A minibinder against a Campylobacteraceae colicin D immunity protein domain

The surface covered by the binder was a largely helical face of the colicin D immunity protein domain-containing protein from Campylobacteraceae, where leucine and tyrosine side chains lay among acidic ones. All structures and outcomes described here were computed, and none came from measurement.

Target sequence: MTYDELELEAYLLEILEEYKNFDNMDDEELYELMSNVASYMDDDYEEAYEYVTQFGPIDKKRILALDLPR

Starting design, a 76-residue minibinder: SPGLEPTSREKKLKANIVLLQLAIMRNRRLLRDERDDMSEEEIERIRARIAELEEDLEEKERKLEAAEAARLARAQ

The binder met the target mainly through its first helix, with a few contacts from the second. Each candidate was made by mutating the current lead, initially the starting design, and was compared with that lead.

1. The mutation p.Lys12Glu reversed the charge of a first-helix lysine that lay against target Tyr19, Met25 and Glu29, hydrogen-bonded to Tyr19 through the backbone and formed a salt bridge with Glu29. In its presence, predicted binding appeared greatly diminished. No reliable bound arrangement emerged, although repulsion from target Glu29 was a plausible cause.

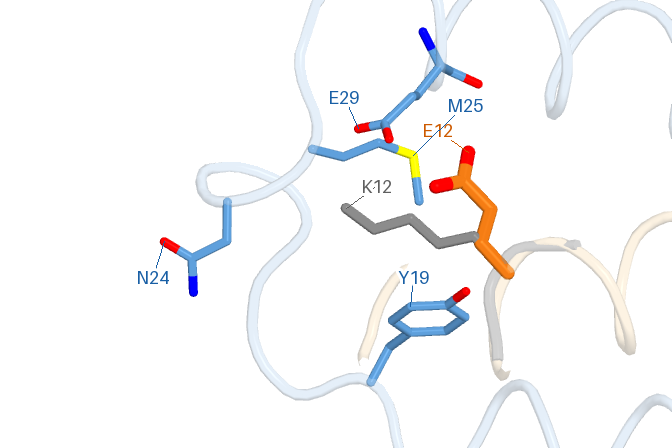
Binder p.Lys12Glu laid onto the earlier pose, with the old side chain gray, the new one orange, and target Tyr19, Met25 and Glu29 blue. Only one of the repeated predictions is pictured each time, with dashes for its possible hydrogen bonds; some don't hold up in repeat predictions, and the text doesn't count them.

2. Binder Leu22, in the first helix, rested against target Glu5, Leu8 and Tyr40. The candidate bearing p.Leu22Met was predicted to engage the target far less tightly than the current lead did. It could not be placed with confidence, perhaps because flexible methionine fitted poorly where branched leucine had sat.

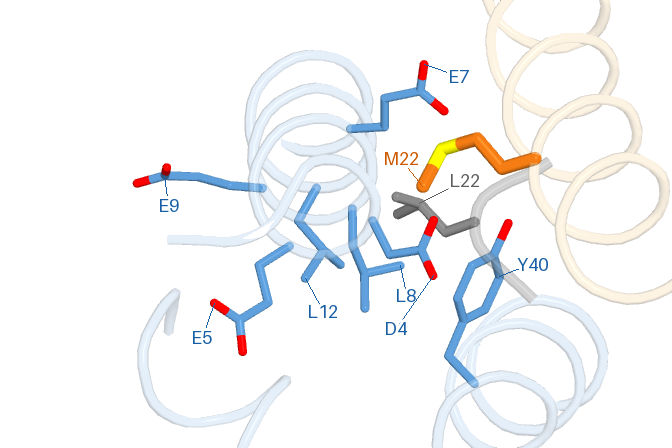
Binder p.Leu22Met near target Glu5, Leu8 and Tyr40.

3. In p.Asn16Tyr/p.Val18Phe, two first-helix residues became aromatic. The asparagine had touched target Glu32 and hydrogen-bonded to Asn36, while the valine had met target Leu8, Tyr11 and Leu12. Taken together, the mutations appeared to disfavor modelled binding strongly. No dependable complex was obtained; crowding was conceivable, but neither ring could be blamed separately.

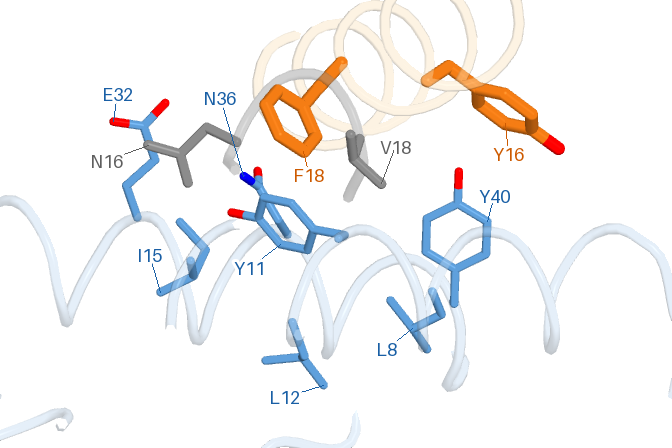
Binder p.Asn16Tyr/p.Val18Phe with target Leu8, Tyr11, Leu12, Glu32 and Asn36.

4. It was binder Leu30, a first-helix residue without a steady target contact, that changed in p.Leu30Arg: predicted binding improved. The arginine formed a salt bridge with target Asp42, suggesting that a long cationic side chain could use an acidic site to which leucine offered nothing. This candidate became the current lead.

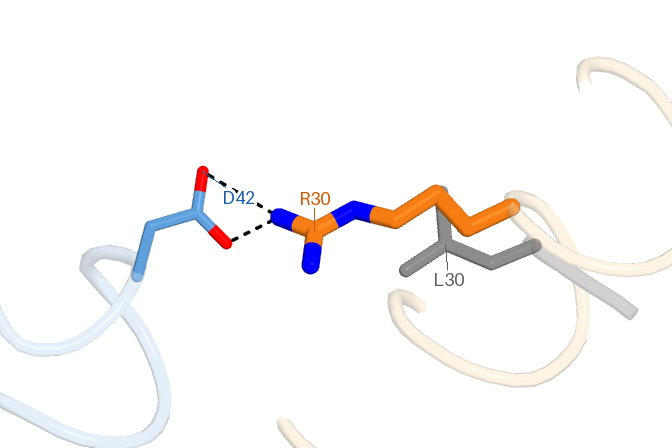
Binder p.Leu30Arg beside target Asp42.

5. The mutation p.Arg30Gln exchanged that partner of target Asp42 for a neutral amide. With it in place, the binder was predicted to underperform the current lead. Glutamine made no lasting contact, and binder Gln21 lost touch with target Leu8. The missing charge pair probably mattered, and arginine was retained.

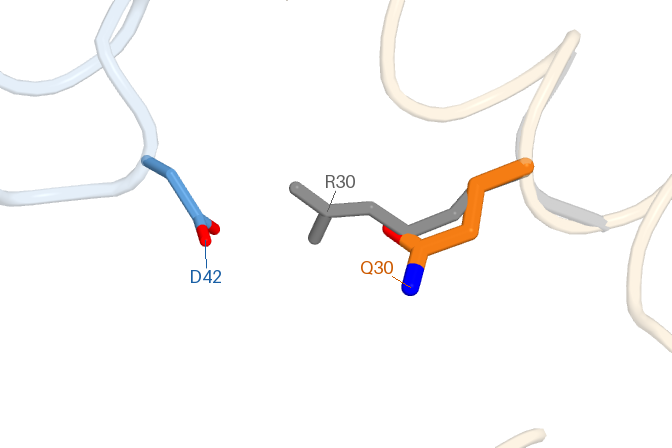
Binder p.Arg30Gln beside target Asp42.

6. In p.Leu20Thr, a first-helix leucine lying against target Asn36 became smaller and polar. In the presence of this mutation, computed binding appeared enhanced. Threonine hydrogen-bonded to target Asn36, whose amide plausibly suited a hydroxyl better than a hydrocarbon. The gain came although binder Asn16 lost its hydrogen bond to that residue, binder Ala23 its contact with target Ser39, and binder Lys60 its salt bridge with target Glu32. The mutation was carried forward.

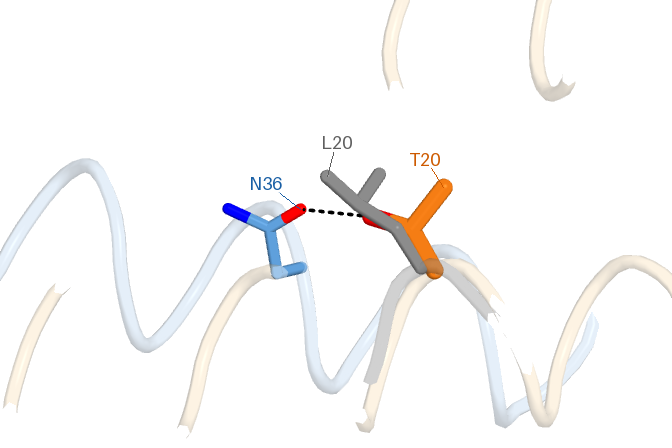
Binder p.Leu20Thr beside target Asn36.

7. Binder Lys12 still touched target Tyr19 and Met25 and paired with Glu29. The candidate bearing p.Lys12Trp was expected to engage the target much less tightly than the current lead did. Its placement was uncertain, but the broad indole may have been too bulky for a site that held a slender chain.

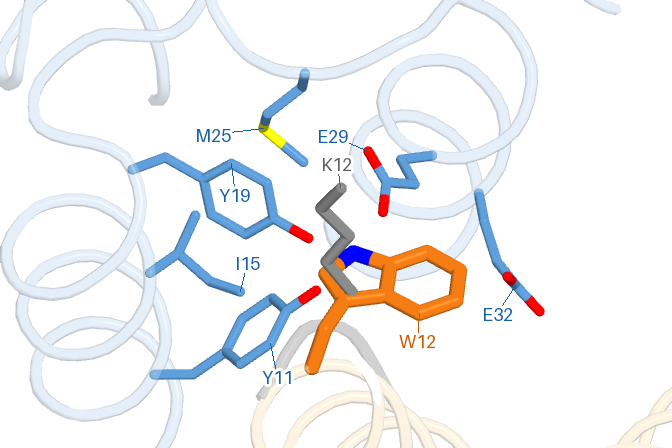
Binder p.Lys12Trp among target Ile15, Tyr19, Met25 and Glu29.

8. The mutation p.Leu22Pro removed a leucine that now contacted target Glu5, Leu8, Glu9 and Tyr40. Taken on its own, it appeared to disfavor predicted binding severely. The complex could not be modelled reliably. Proline, lacking a backbone amide hydrogen, probably disturbed the first helix as well as giving up the leucine's fit.

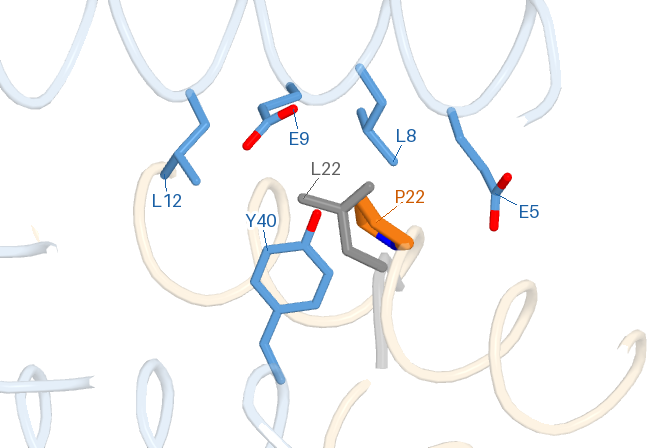
Binder p.Leu22Pro laid onto the earlier pose, with target Glu5, Leu8, Glu9 and Tyr40.

9. In p.Lys11Leu/p.Ile46Arg, the first-helix lysine had formed a salt bridge with target Glu18, whereas the second-helix isoleucine had no steady partner on the target. The consequence was a large improvement in predicted binding. Leucine only grazed target Ile15 and Tyr19, while arginine added another salt bridge to target Asp42. Binder Ala23 regained target Ser39, and binder Lys12 lost its backbone hydrogen bond with target Tyr19. Better charge pairing and a nonpolar neighbor for the grazed residues could each have helped, but their shares were not separated. Both mutations entered the current lead.

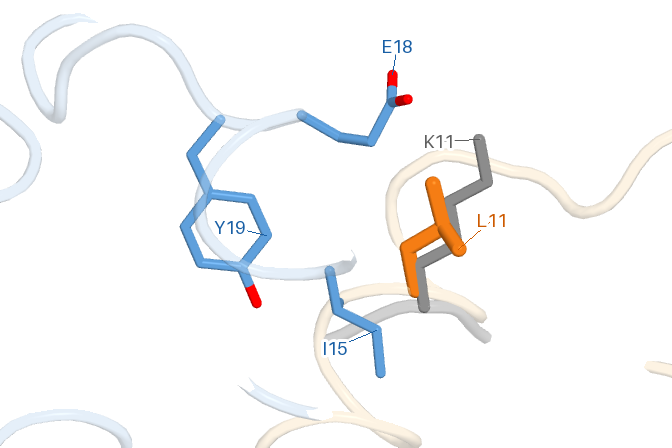
Binder p.Lys11Leu near target Ile15, Glu18 and Tyr19.

10. The pair p.Leu22Tyr/p.Arg26Val replaced the leucine seated among target Glu5, Leu8, Glu9 and Tyr40, and a first-helix arginine that leaned on target Tyr40 and hydrogen-bonded to its backbone. With both in place, the binder was predicted to fall far short of the current lead. No trustworthy arrangement resulted. Tyrosine may have been too large, valine too short, or both.

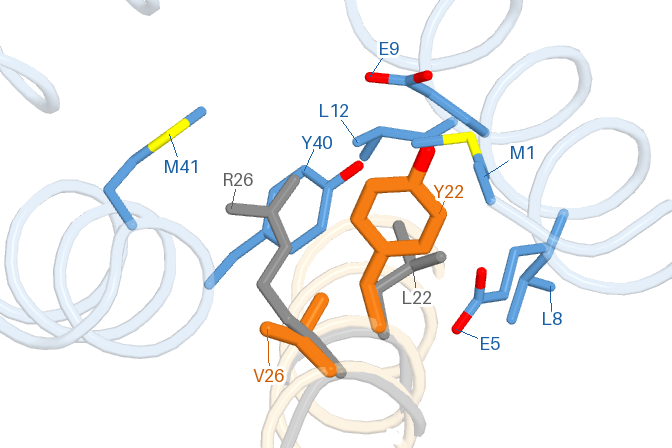
Binder p.Leu22Tyr/p.Arg26Val laid onto the earlier pose, with target Glu5, Leu8 and Tyr40.

11. The mutation p.Leu22Lys put a positive charge where leucine met target Leu8, Tyr40, Glu5 and Glu9. In its presence, modelled binding appeared sharply diminished, and no new contacts could be assigned. Despite the nearby acids, the site seemed to call for a compact, branched hydrocarbon, consistent with the methionine, proline and tyrosine candidates.

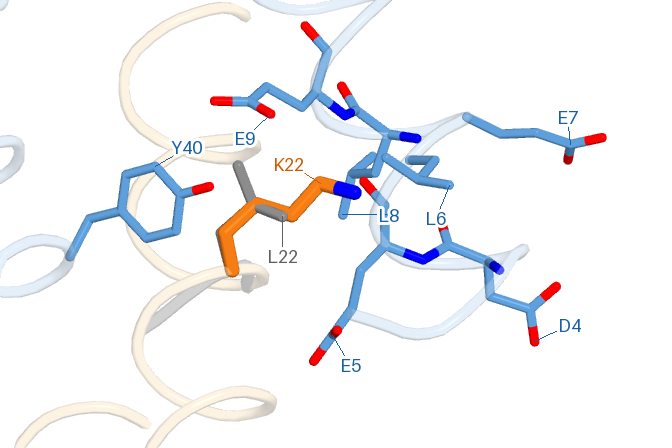
Binder p.Leu22Lys among target Glu5, Leu8, Glu9 and Tyr40.

12. Binder Arg30 remained paired with target Asp42. The candidate bearing p.Arg30Asn was predicted to engage the target about as tightly as the current lead did. Asparagine made no steady contact, like the earlier glutamine, but binder Arg46 now also reached target Asp42 and may have made the first bridge dispensable. The lead kept its arginine.

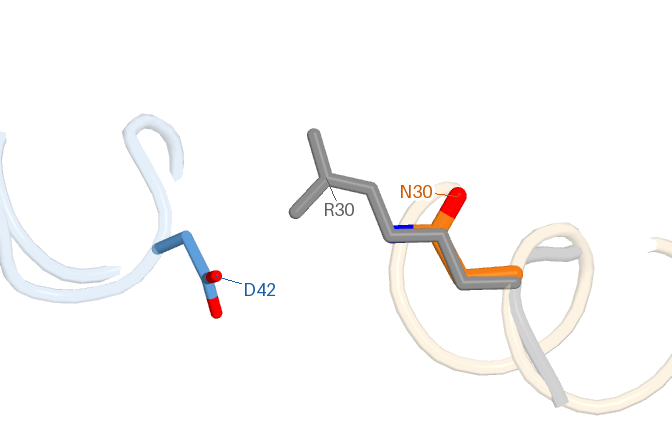
Binder p.Arg30Asn beside target Asp42.

13. In p.Lys14Tyr/p.Arg29Met, both in the first helix, the lysine had only brushed target Tyr11 and Ile15, while the arginine had lain against target Glu5 in a salt bridge. Taken as a pair, the mutations appeared to disfavor computed binding strongly. Tyrosine settled against target Tyr11, but methionine found no steady partner. Binder Val18 also lost target Leu12, and binder Leu22 lost target Glu9. The broken bridge or the altered packing could have been responsible.

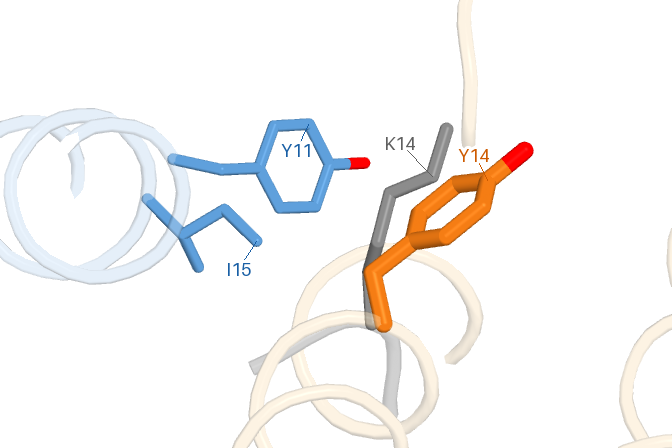
Binder p.Lys14Tyr near target Tyr11 and Ile15.

14. The pair p.Asn16Leu/p.Arg26Tyr altered an asparagine that touched target Glu32 and again hydrogen-bonded to Asn36, and the arginine that bonded to the backbone of target Tyr40. Here predicted binding worsened greatly. The bound geometry was unresolved, so the loss of either hydrogen bond remained only a possible explanation.

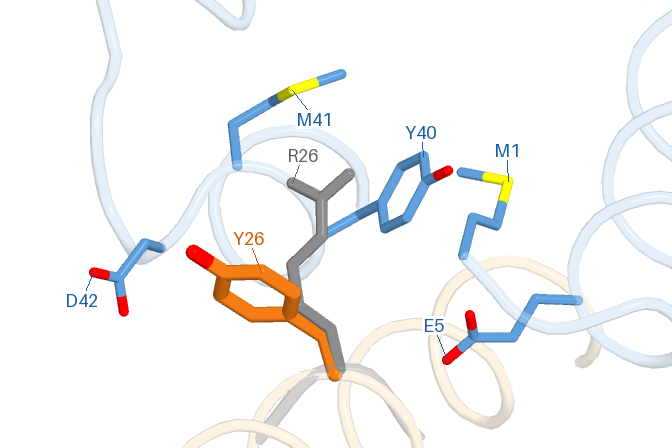
Binder p.Arg26Tyr laid onto the earlier pose, with target Tyr40, Met41 and Asp42.

15. In p.Lys12Ile/p.Arg30Leu, aliphatic residues replaced the lysine contacting target Tyr19, Met25 and Glu29 and the arginine paired with target Asp42. With these in place, the binder was predicted roughly to match the current lead, which was kept. Isoleucine still met target Tyr19 and Met25, and binder Ser8 gained contact with that tyrosine, but both salt bridges disappeared. Binder Thr20 and Lys60 also lost hydrogen bonds to target Asn36, and binder Arg26 no longer rested on target Tyr40. In this background, aliphatic packing at binder position 12 apparently sufficed without the charge.

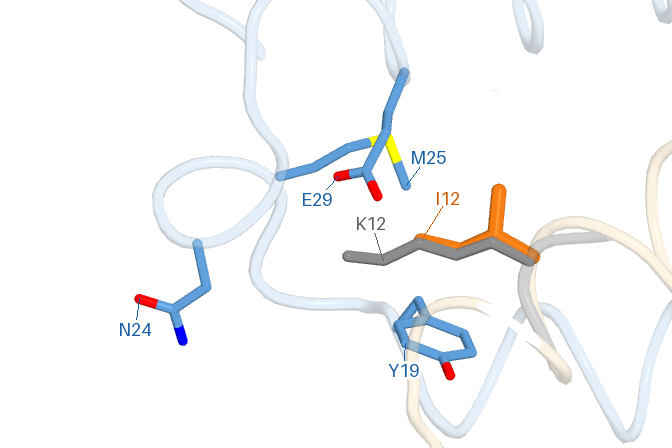
Binder p.Lys12Ile near target Tyr19, Met25 and Glu29.

16. The mutation p.Leu19Ala shortened a first-helix leucine nestled among target Leu12, Asn36, Val37 and Tyr40. Taken on its own, it appeared to disfavor predicted binding heavily. Alanine reached only target Asn36, probably leaving a hydrophobic gap that a new contact between binder Leu22 and target Leu12 could not offset.

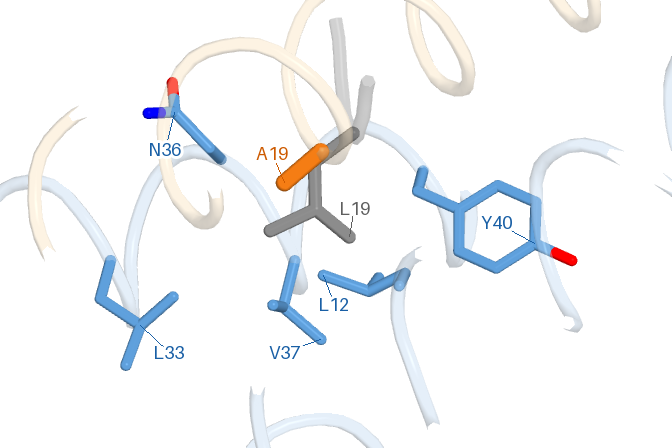
Binder p.Leu19Ala among target Leu12, Asn36, Val37 and Tyr40.

The best design of the series was candidate 9, which carried p.Lys11Leu/p.Leu20Thr/p.Leu30Arg/p.Ile46Arg relative to the start. It was predicted to bind far better than the starting design, through a confidently modelled interface.

Final sequence: SPGLEPTSRELKLKANIVLTQLAIMRNRRRLRDERDDMSEEEIERRRARIAELEEDLEEKERKLEAAEAARLARAQ

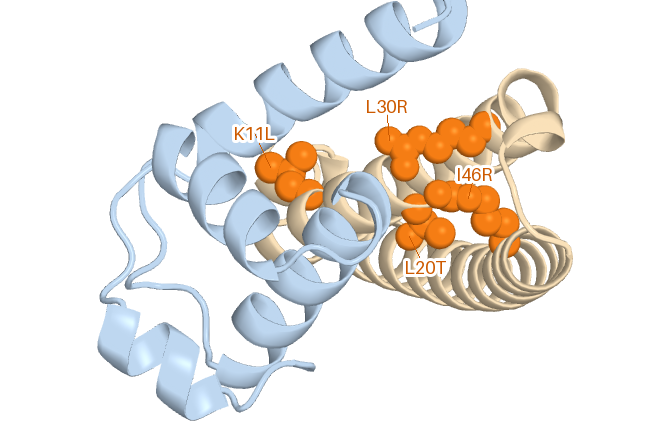
The final complex, with the target pale blue, the binder pale orange and the side chains differing from the start as orange spheres.

Overall, the predictions favored a closely fitted aliphatic center on the binder's first helix: Leu19 against target Leu12, Val37 and Tyr40, and binder Leu22 against target Leu8 and Tyr40. Around it they favored a small hydrogen-bonding residue at position 20 for target Asn36, and at least one arginine within reach of target Asp42. Leucine at position 11 and arginine at 46 were favored as a pair. Position 12 accepted lysine or, in one double mutant, isoleucine. Binder Asn16, Val18, Arg26 and Arg29 seemed worth keeping, although that evidence came only from paired mutations. The changes to avoid, by these predictions, were an acid or a bulky ring at position 12, truncation at 19, and any of the tested replacements at 22, even one as conservative as methionine.